# Editing a nanobody against a phage VRR-NUC protein

The target, a VRR-NUC domain-containing protein from an uncultured Caudovirales phage: MHQFIHVRVPVGKRLPMTVSEKIFQDQVIKVARMQQWLVFHASPSSPRPGVWRSDGNGFPDLVLVSTSVPSRGVIFCELKTAEGKLSAEQEKYARCLINAGIEYHLWRPRDLDAIAARLGRQAKIQ

The starting nanobody: QVQLQESGGGLVQAGGSLRLSCAASGNTFSERTMGWYRQAPGKEREFVAAILGSGTELYADSVKGRFTISRDNAKNTVYLQMNSLKPEDTAVYYCASNARKYWGQGTQVTVSS

Folding the sequences together gives this model.
Amino acid sequence: MHQFIHVRVPVGKRLPMTVSEKIFQDQVIKVARMQQWLVFHASPSSPRPGVWRSDGNGFPDLVLVSTSVPSRGVIFCELKTAEGKLSAEQEKYARCLINAGIEYHLWRPRDLDAIAARLGRQAKIQ
Amino acid sequence: QVQLQESGGGLVQAGGSLRLSCAASGNTFSERTMGWYRQAPGKEREFVAAILGSGTELYADSVKGRFTISRDNAKNTVYLQMNSLKPEDTAVYYCASNARKYWGQGTQVTVSS
């Protein structure tokens, strides 16, 4: 059973993604919004000082939902640095999403041109 | 429309190897997630492996370490190298594209003891 976890900040708190991953994530979100995608951002957030929520059970970083070009569909994606790897839980989500027929990507900064092409208004689902 | 054609199946003894190929048509092959699935008689079709546009490879636990998925974007072809084959790998193997939207007709792999 996977659900949001409320974690008070004791020793060993869950941490957000690295700074370089955050920069890359912000780039992808900006491109997606410019190209009229709704963006669900699954990162932990803190609604109060010292309180963190996390769904760090391997769920992908972003869900992108096309608004103006419905044929572009829905994309789940994980964002990593050039050297980053999927965790075991992230791999499980990837395998299950792909097997369920859901478009899934692992994107890295070197993929920015391909990301822009996929999120563009002329993109087609193959 | 995407068309997929598998080849490379056959009969092989346990411990042997086979390499499956899947030729794909259509634009944007290099961006597509390609996958291999298999179906044994009387069983549900199951996931074997996928290769993402990024080149990342994903495997079912039952084949990890024995099978390798790869792609050649210049030839619009995805491969499944199957090593250390076991009788339980016997199935029809299917190539799939775009989150299982498009399928090939399958290629039979039979592994004898």

The starting binder covers a target helix bearing E91, A94, R95, I98 and N99, the following loop, and a strand bearing Y104 and L106. It also reaches the terminal Q126. Numbering runs sequentially along each chain, without an antibody scheme.

Every structure and binding effect here is computed; none is measured. Each variant is made from the working design, the best so far.

## 1. Y59N and R100E

Binder Y59 in CDR2 grazes target R95, and R100 in CDR3 hydrogen-bonds to target N99. What is the binding outcome of Y59→N with R100→E?

A predicted reduction. No reliable pose emerges, so neither the charge reversal nor the lost ring can be singled out.

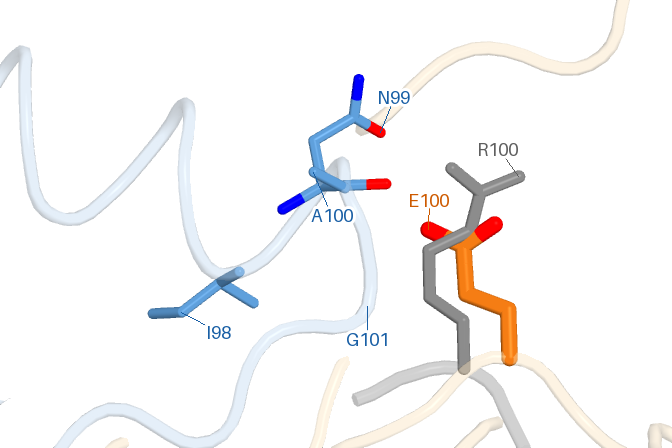
R100→E near target I98 and N99, with the old side chain gray, the new one orange and target residues blue. In every panel, a dashed line is a polar contact in that particular model; some don't hold up in repeat predictions, and the text doesn't count them.

## 2. A99N

Binder A99 in CDR3 rests against target G101 and I102. Should A99→N go into affinity maturation?

It is optional; predicted binding seems unaffected. The asparagine only brushes those residues, and binder N98 stops packing against target Q126. The working design keeps alanine.

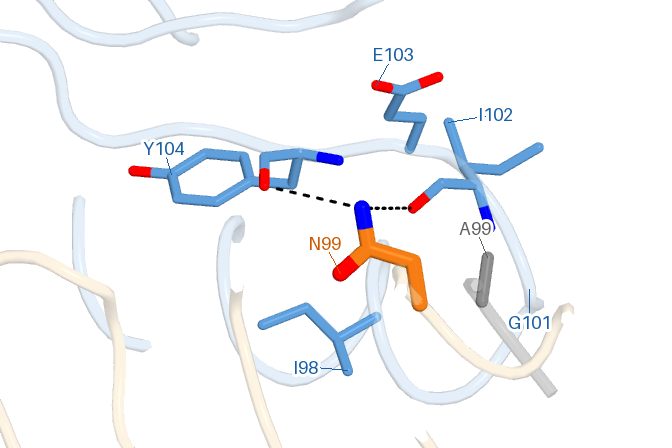
A99→N near target G101 and I102.

## 3. N27S, L52A and L58Y

Binder N27 in CDR1 skims target Q126; in CDR2, L52 lies against target Y104 and L106, and L58 against A94. How does N27→S, L52→A and L58→Y compare with the working design?

It is predicted to underperform badly, with no dependable pose. Alanine may strip hydrophobic cover from the strand, but the edits cannot be separated.

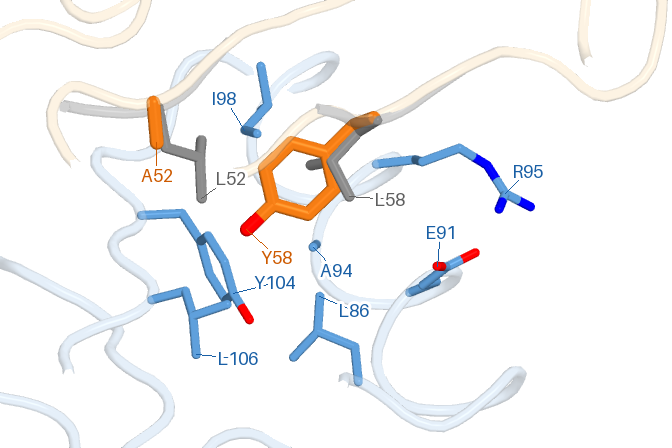
L58→Y and L52→A laid onto the earlier pose, near target A94, Y104 and L106.

## 4. L52W

Binder L52 contacts target Y104 and L106. What does L52→W alone do to binding?

The prediction is a reduction. The model finds no convincing pose, perhaps because tryptophan is too bulky for a space that suits leucine.

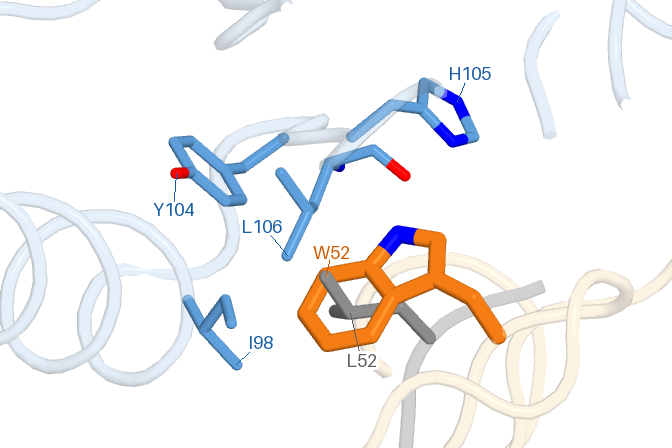
L52→W beside target Y104, H105 and L106.

## 5. A99S

Binder A99 sits against target G101 and I102. Does A99→S belong in the next round?

It is optional, as modelled binding hardly moves. Serine lightly touches target G101, I125 and Q126, while binder N98 trades packing on Q126 for E103. The hydroxyl apparently finds no useful partner, and alanine stays.

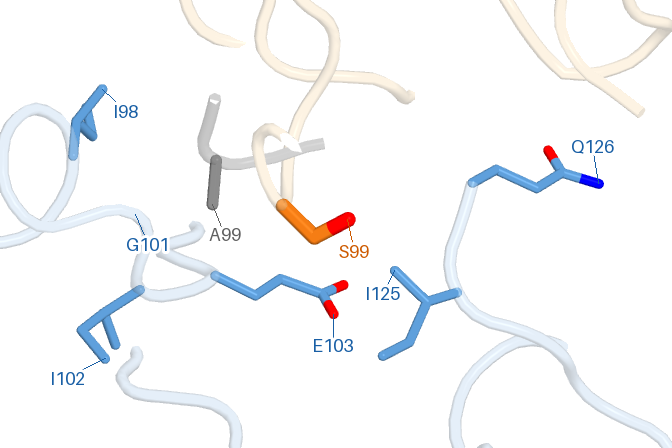
A99→S near target G101, I125 and Q126.

## 6. L58F, N98G and R100N

Binder L58 touches target A94, while in CDR3, N98 hydrogen-bonds to target Q126 and R100 to target N99. How does L58→F, N98→G and R100→N measure up?

It probably matches the working design and is not kept. Phenylalanine reaches target L86, E91, A94 and I98, but glycine loses Q126, and binder N100 retains only the bond to target N99's backbone. Gains and losses may cancel.

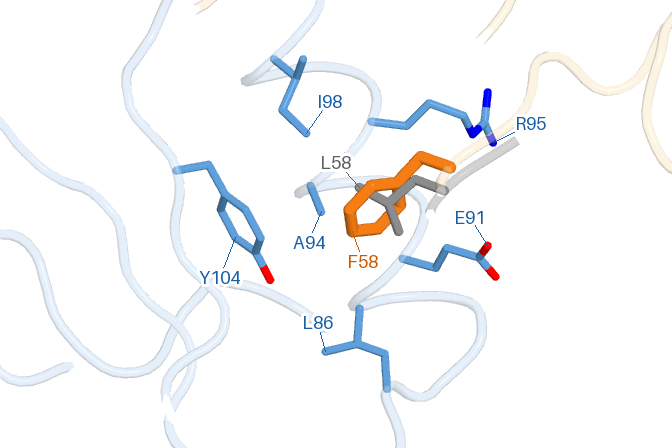
L58→F among target L86, E91, A94 and I98.

## 7. G53P, S54N and L58F

In CDR2, binder G53 has no lasting contact, S54 hydrogen-bonds to target L106's backbone, and L58 touches target A94. What comes of G53→P, S54→N and L58→F?

A large predicted improvement, making this the working design. Proline packs against target H105, as binder L52 now does. Asparagine keeps the L106 bond and adds one to target D111. Phenylalanine nestles among target L86, E91, A94, R95, I98 and Y104.

The ring plausibly fills a pocket between helix and strand while proline stiffens the loop, though the credit belongs to the three edits together.

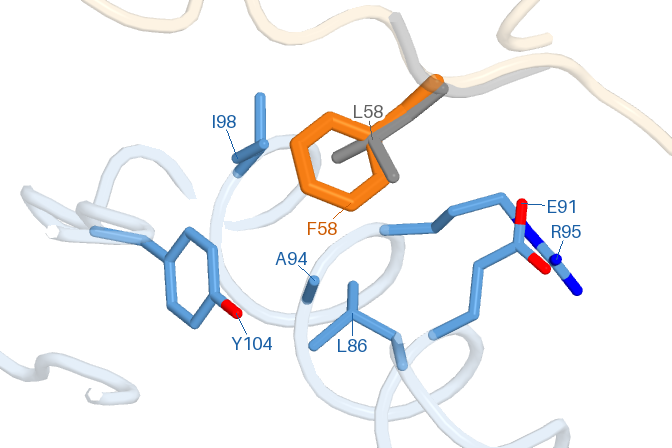
L58→F among target L86, A94, I98 and Y104.

## 8. A50G, F58Y and R100Q

Binder A50 in CDR2 brushes target I98, F58 occupies the pocket, and R100 bonds to target N99. Should A50→G, F58→Y and R100→Q go forward?

No; they seem to undermine predicted binding severely, leaving no trustworthy pose. Tyrosine at 58 also appeared in variant 3, which makes it a suspect without isolating it.

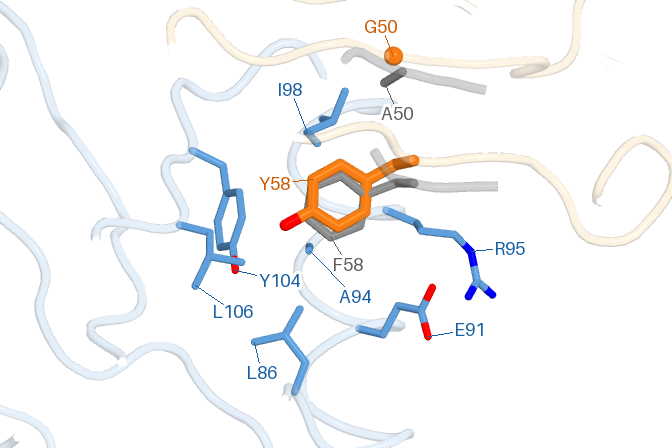
F58→Y and A50→G near target A94, I98 and Y104.

## 9. T33F, P53T and A99L

Binder T33 in CDR1 grazes target I98 and Y104, P53 meets target H105, and A99 meets target I98 and G101. How does T33→F, P53→T and A99→L compare?

It is expected to fall far below the working design. Leucine packs along target G101 to E103, but phenylalanine and threonine make only glancing contacts, and binder L52 loses target L106. A looser hold on the strand may be responsible.

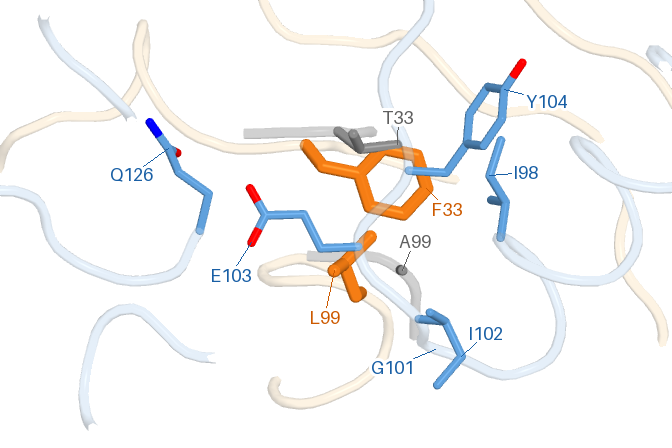
A99→L and T33→F near target G101, I102, E103 and Q126.

## 10. E31R and R100N

Binder E31 in CDR1 has no stable partner, and R100 bonds to both side chain and backbone of target N99. What is the outcome of E31→R with R100→N?

No meaningful predicted shift, so neither is kept. Arginine hydrogen-bonds to target K124's backbone, and asparagine preserves the bond to target N99's backbone. The long side chain at 100 appears dispensable here.

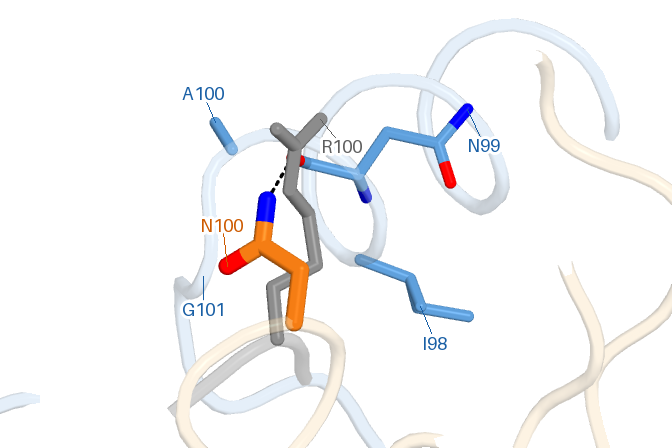
R100→N beside target I98 and N99.

## 11. E31I

Binder E31 still lacks a steady contact. Is E31→I worth carrying forward?

It is optional; computed binding seems unchanged, and glutamate stays. The new hydrogen bond to target Q126 uses the binder's backbone, so the hydrophobic side chain probably adds little.

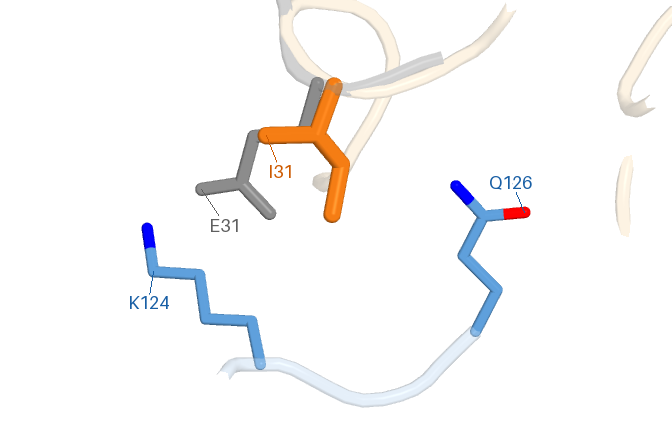
E31→I near target K124 and Q126.

## 12. F58R

Binder F58 fills the pocket lined by target L86, A94, I98 and Y104. How does F58→R fare against the working design?

It probably underperforms by a wide margin, with no credible pose. Arginine would bring charge into a largely nonpolar site, and nearby target E91 apparently cannot compensate.

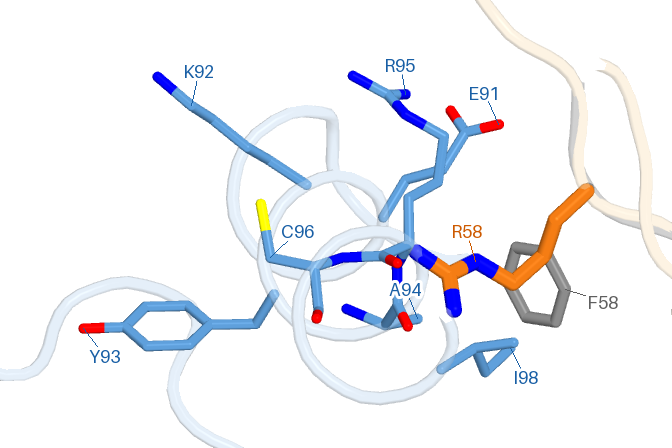
F58→R laid onto the earlier pose, near target E91, A94, R95 and I98.

## 13. P53S, F58M and R100A

Binder P53 rests on target H105, F58 holds the pocket, and R100 bonds to target N99. What follows from P53→S, F58→M and R100→A?

A large predicted reduction. Serine hydrogen-bonds to target H105 and alanine's backbone to target I98, but methionine misses target L86, E91 and Y104. Binder K64 also loses its salt bridge to E91. The new bonds seem unable to replace the lost contacts.

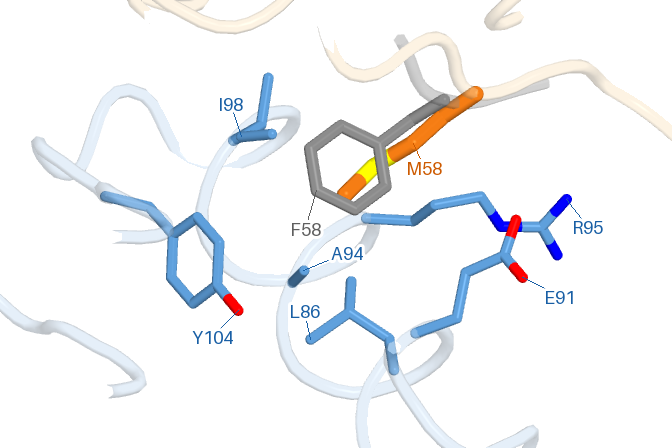
F58→M among target A94, R95 and I98.

## 14. R32N and R100N

Binder R32 in CDR1 now has no consistent contact, while R100 bonds to target N99. Should R32→N with R100→N enter affinity maturation?

Yes; the pair seems to boost predicted binding and joins the working design. Binder N32 skims target I125 and Q126, and N100 keeps the backbone bond. Elsewhere, binder E31 forms a salt bridge with target R121, Y59's backbone bonds to target R95, and K101 meets Q126. Removing the neighbouring arginine may free E31, though R32→N is never tested alone.

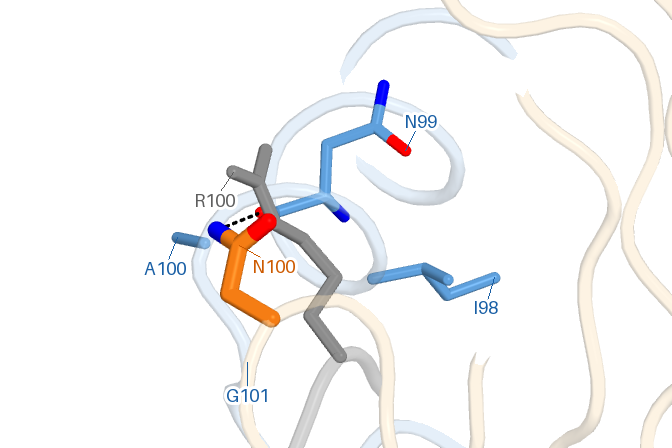
R100→N near target I98, N99 and G101.

## 15. T28Q and E31D

In CDR1, binder T28 brushes target Q126, and E31 pairs with target R121. Where does T28→Q with E31→D stand?

It probably matches the working design, which stays. Glutamine finds no steady partner, while aspartate preserves the salt bridge, suggesting that either acid can serve.

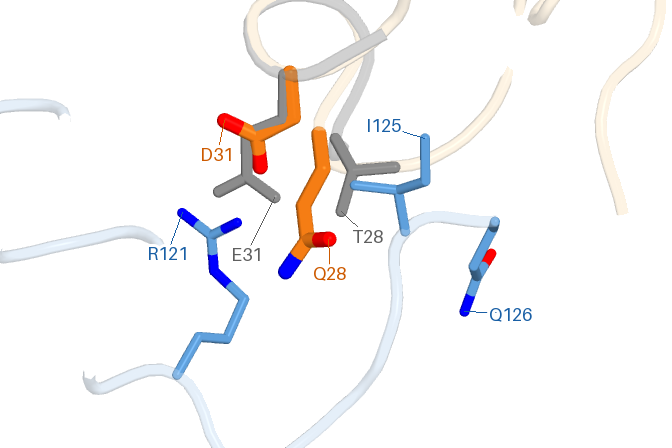
E31→D and T28→Q near target R121 and Q126.

## 16. P53L

Binder P53 packs against target H105. What is the binding outcome of P53→L?

A large reduction is predicted. Despite its size, leucine makes no sustained contact. Proline probably supplies both a close fit and a backbone shape that leucine cannot.

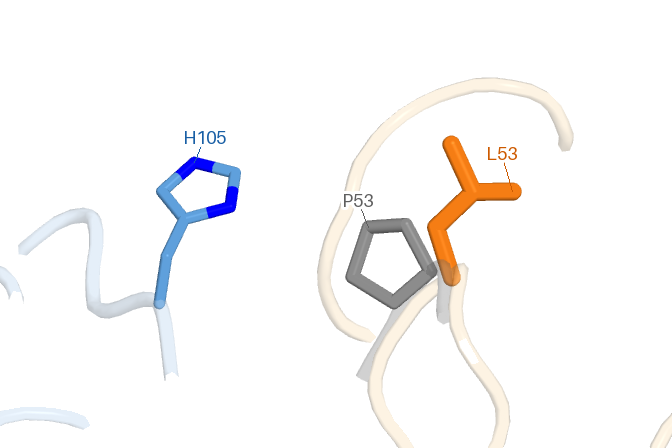
P53→L beside target H105.

## 17. F58Y

Binder F58 contacts target L86, E91, A94, R95, I98 and Y104. Should F58→Y alone go forward?

No; it seems to weaken predicted binding sharply. Tyrosine touches the same residues, so the pocket contacts do not explain the drop. Burying a hydroxyl may be costly, and the bonds from binder E31 to target R121 and Y59 to target R95 disappear.

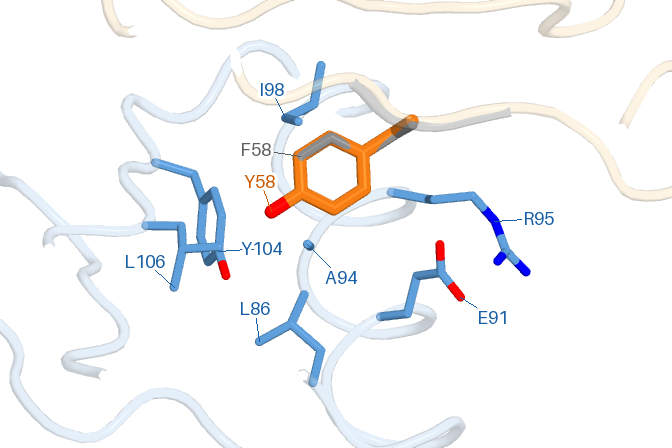
F58→Y among target L86, A94, I98 and Y104.

## 18. A99N

Binder A99 now lies against target I98 and N99. How does A99→N compare with the working design in this setting?

It probably outperforms it and is kept. The asparagine packs against target G101 and E103. Binder Y37 and N100 gain hydrogen bonds to target I98's backbone, and A50 packs against I98, although bonds to target R95, N99 and Q126 are lost. This edit was neutral in variant 2, so its value likely depends on the intervening changes.

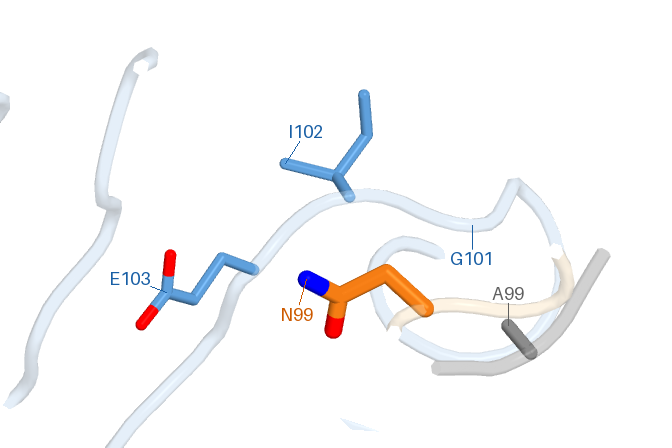
A99→N near target G101 and E103, with the old binder laid onto the new pose.

## What this target wants

Variant 18 is the best overall, with a confidently modelled interface and predicted binding far better than the start. It carries R32→N, G53→P, S54→N, L58→F, A99→N and R100→N.

Its sequence: QVQLQESGGGLVQAGGSLRLSCAASGNTFSENTMGWYRQAPGKEREFVAAILPNGTEFYADSVKGRFTISRDNAKNTVYLQMNSLKPEDTAVYYCASNNNKYWGQGTQVTVSS

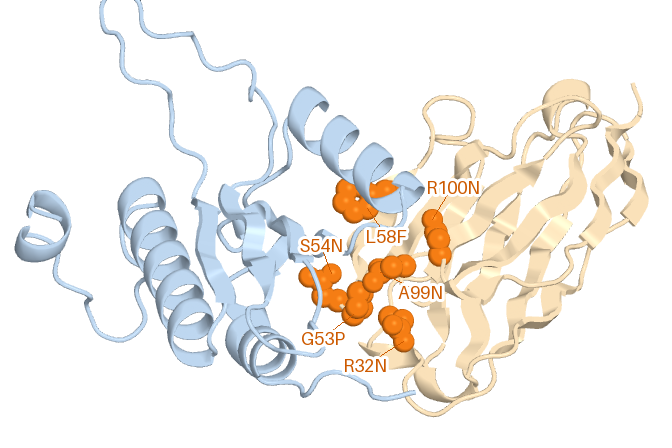
The final complex, with the target pale blue, the binder pale orange and side chains that differ from the start as orange spheres.

The predictions favor an interface centred on CDR2. Phenylalanine at binder 58 fills the pocket between helix and strand, leucine at 52 covers target Y104 to L106, proline at 53 meets H105, and asparagine at 54 bonds to L106 and D111.

Around that core, they favor asparagines at binder 99 and 100, beside the end of the target helix, and an acid at 31 facing target R121, with asparagine at 32. Framework Y37 and F47 rest on the helix, while D61 and K64 pair with target R95 and E91; these framework residues are never varied.

The predictions argue against tyrosine or arginine at binder 58, tryptophan at 52, and replacing proline at 53. Even one added hydroxyl in the pocket is predicted to cost heavily.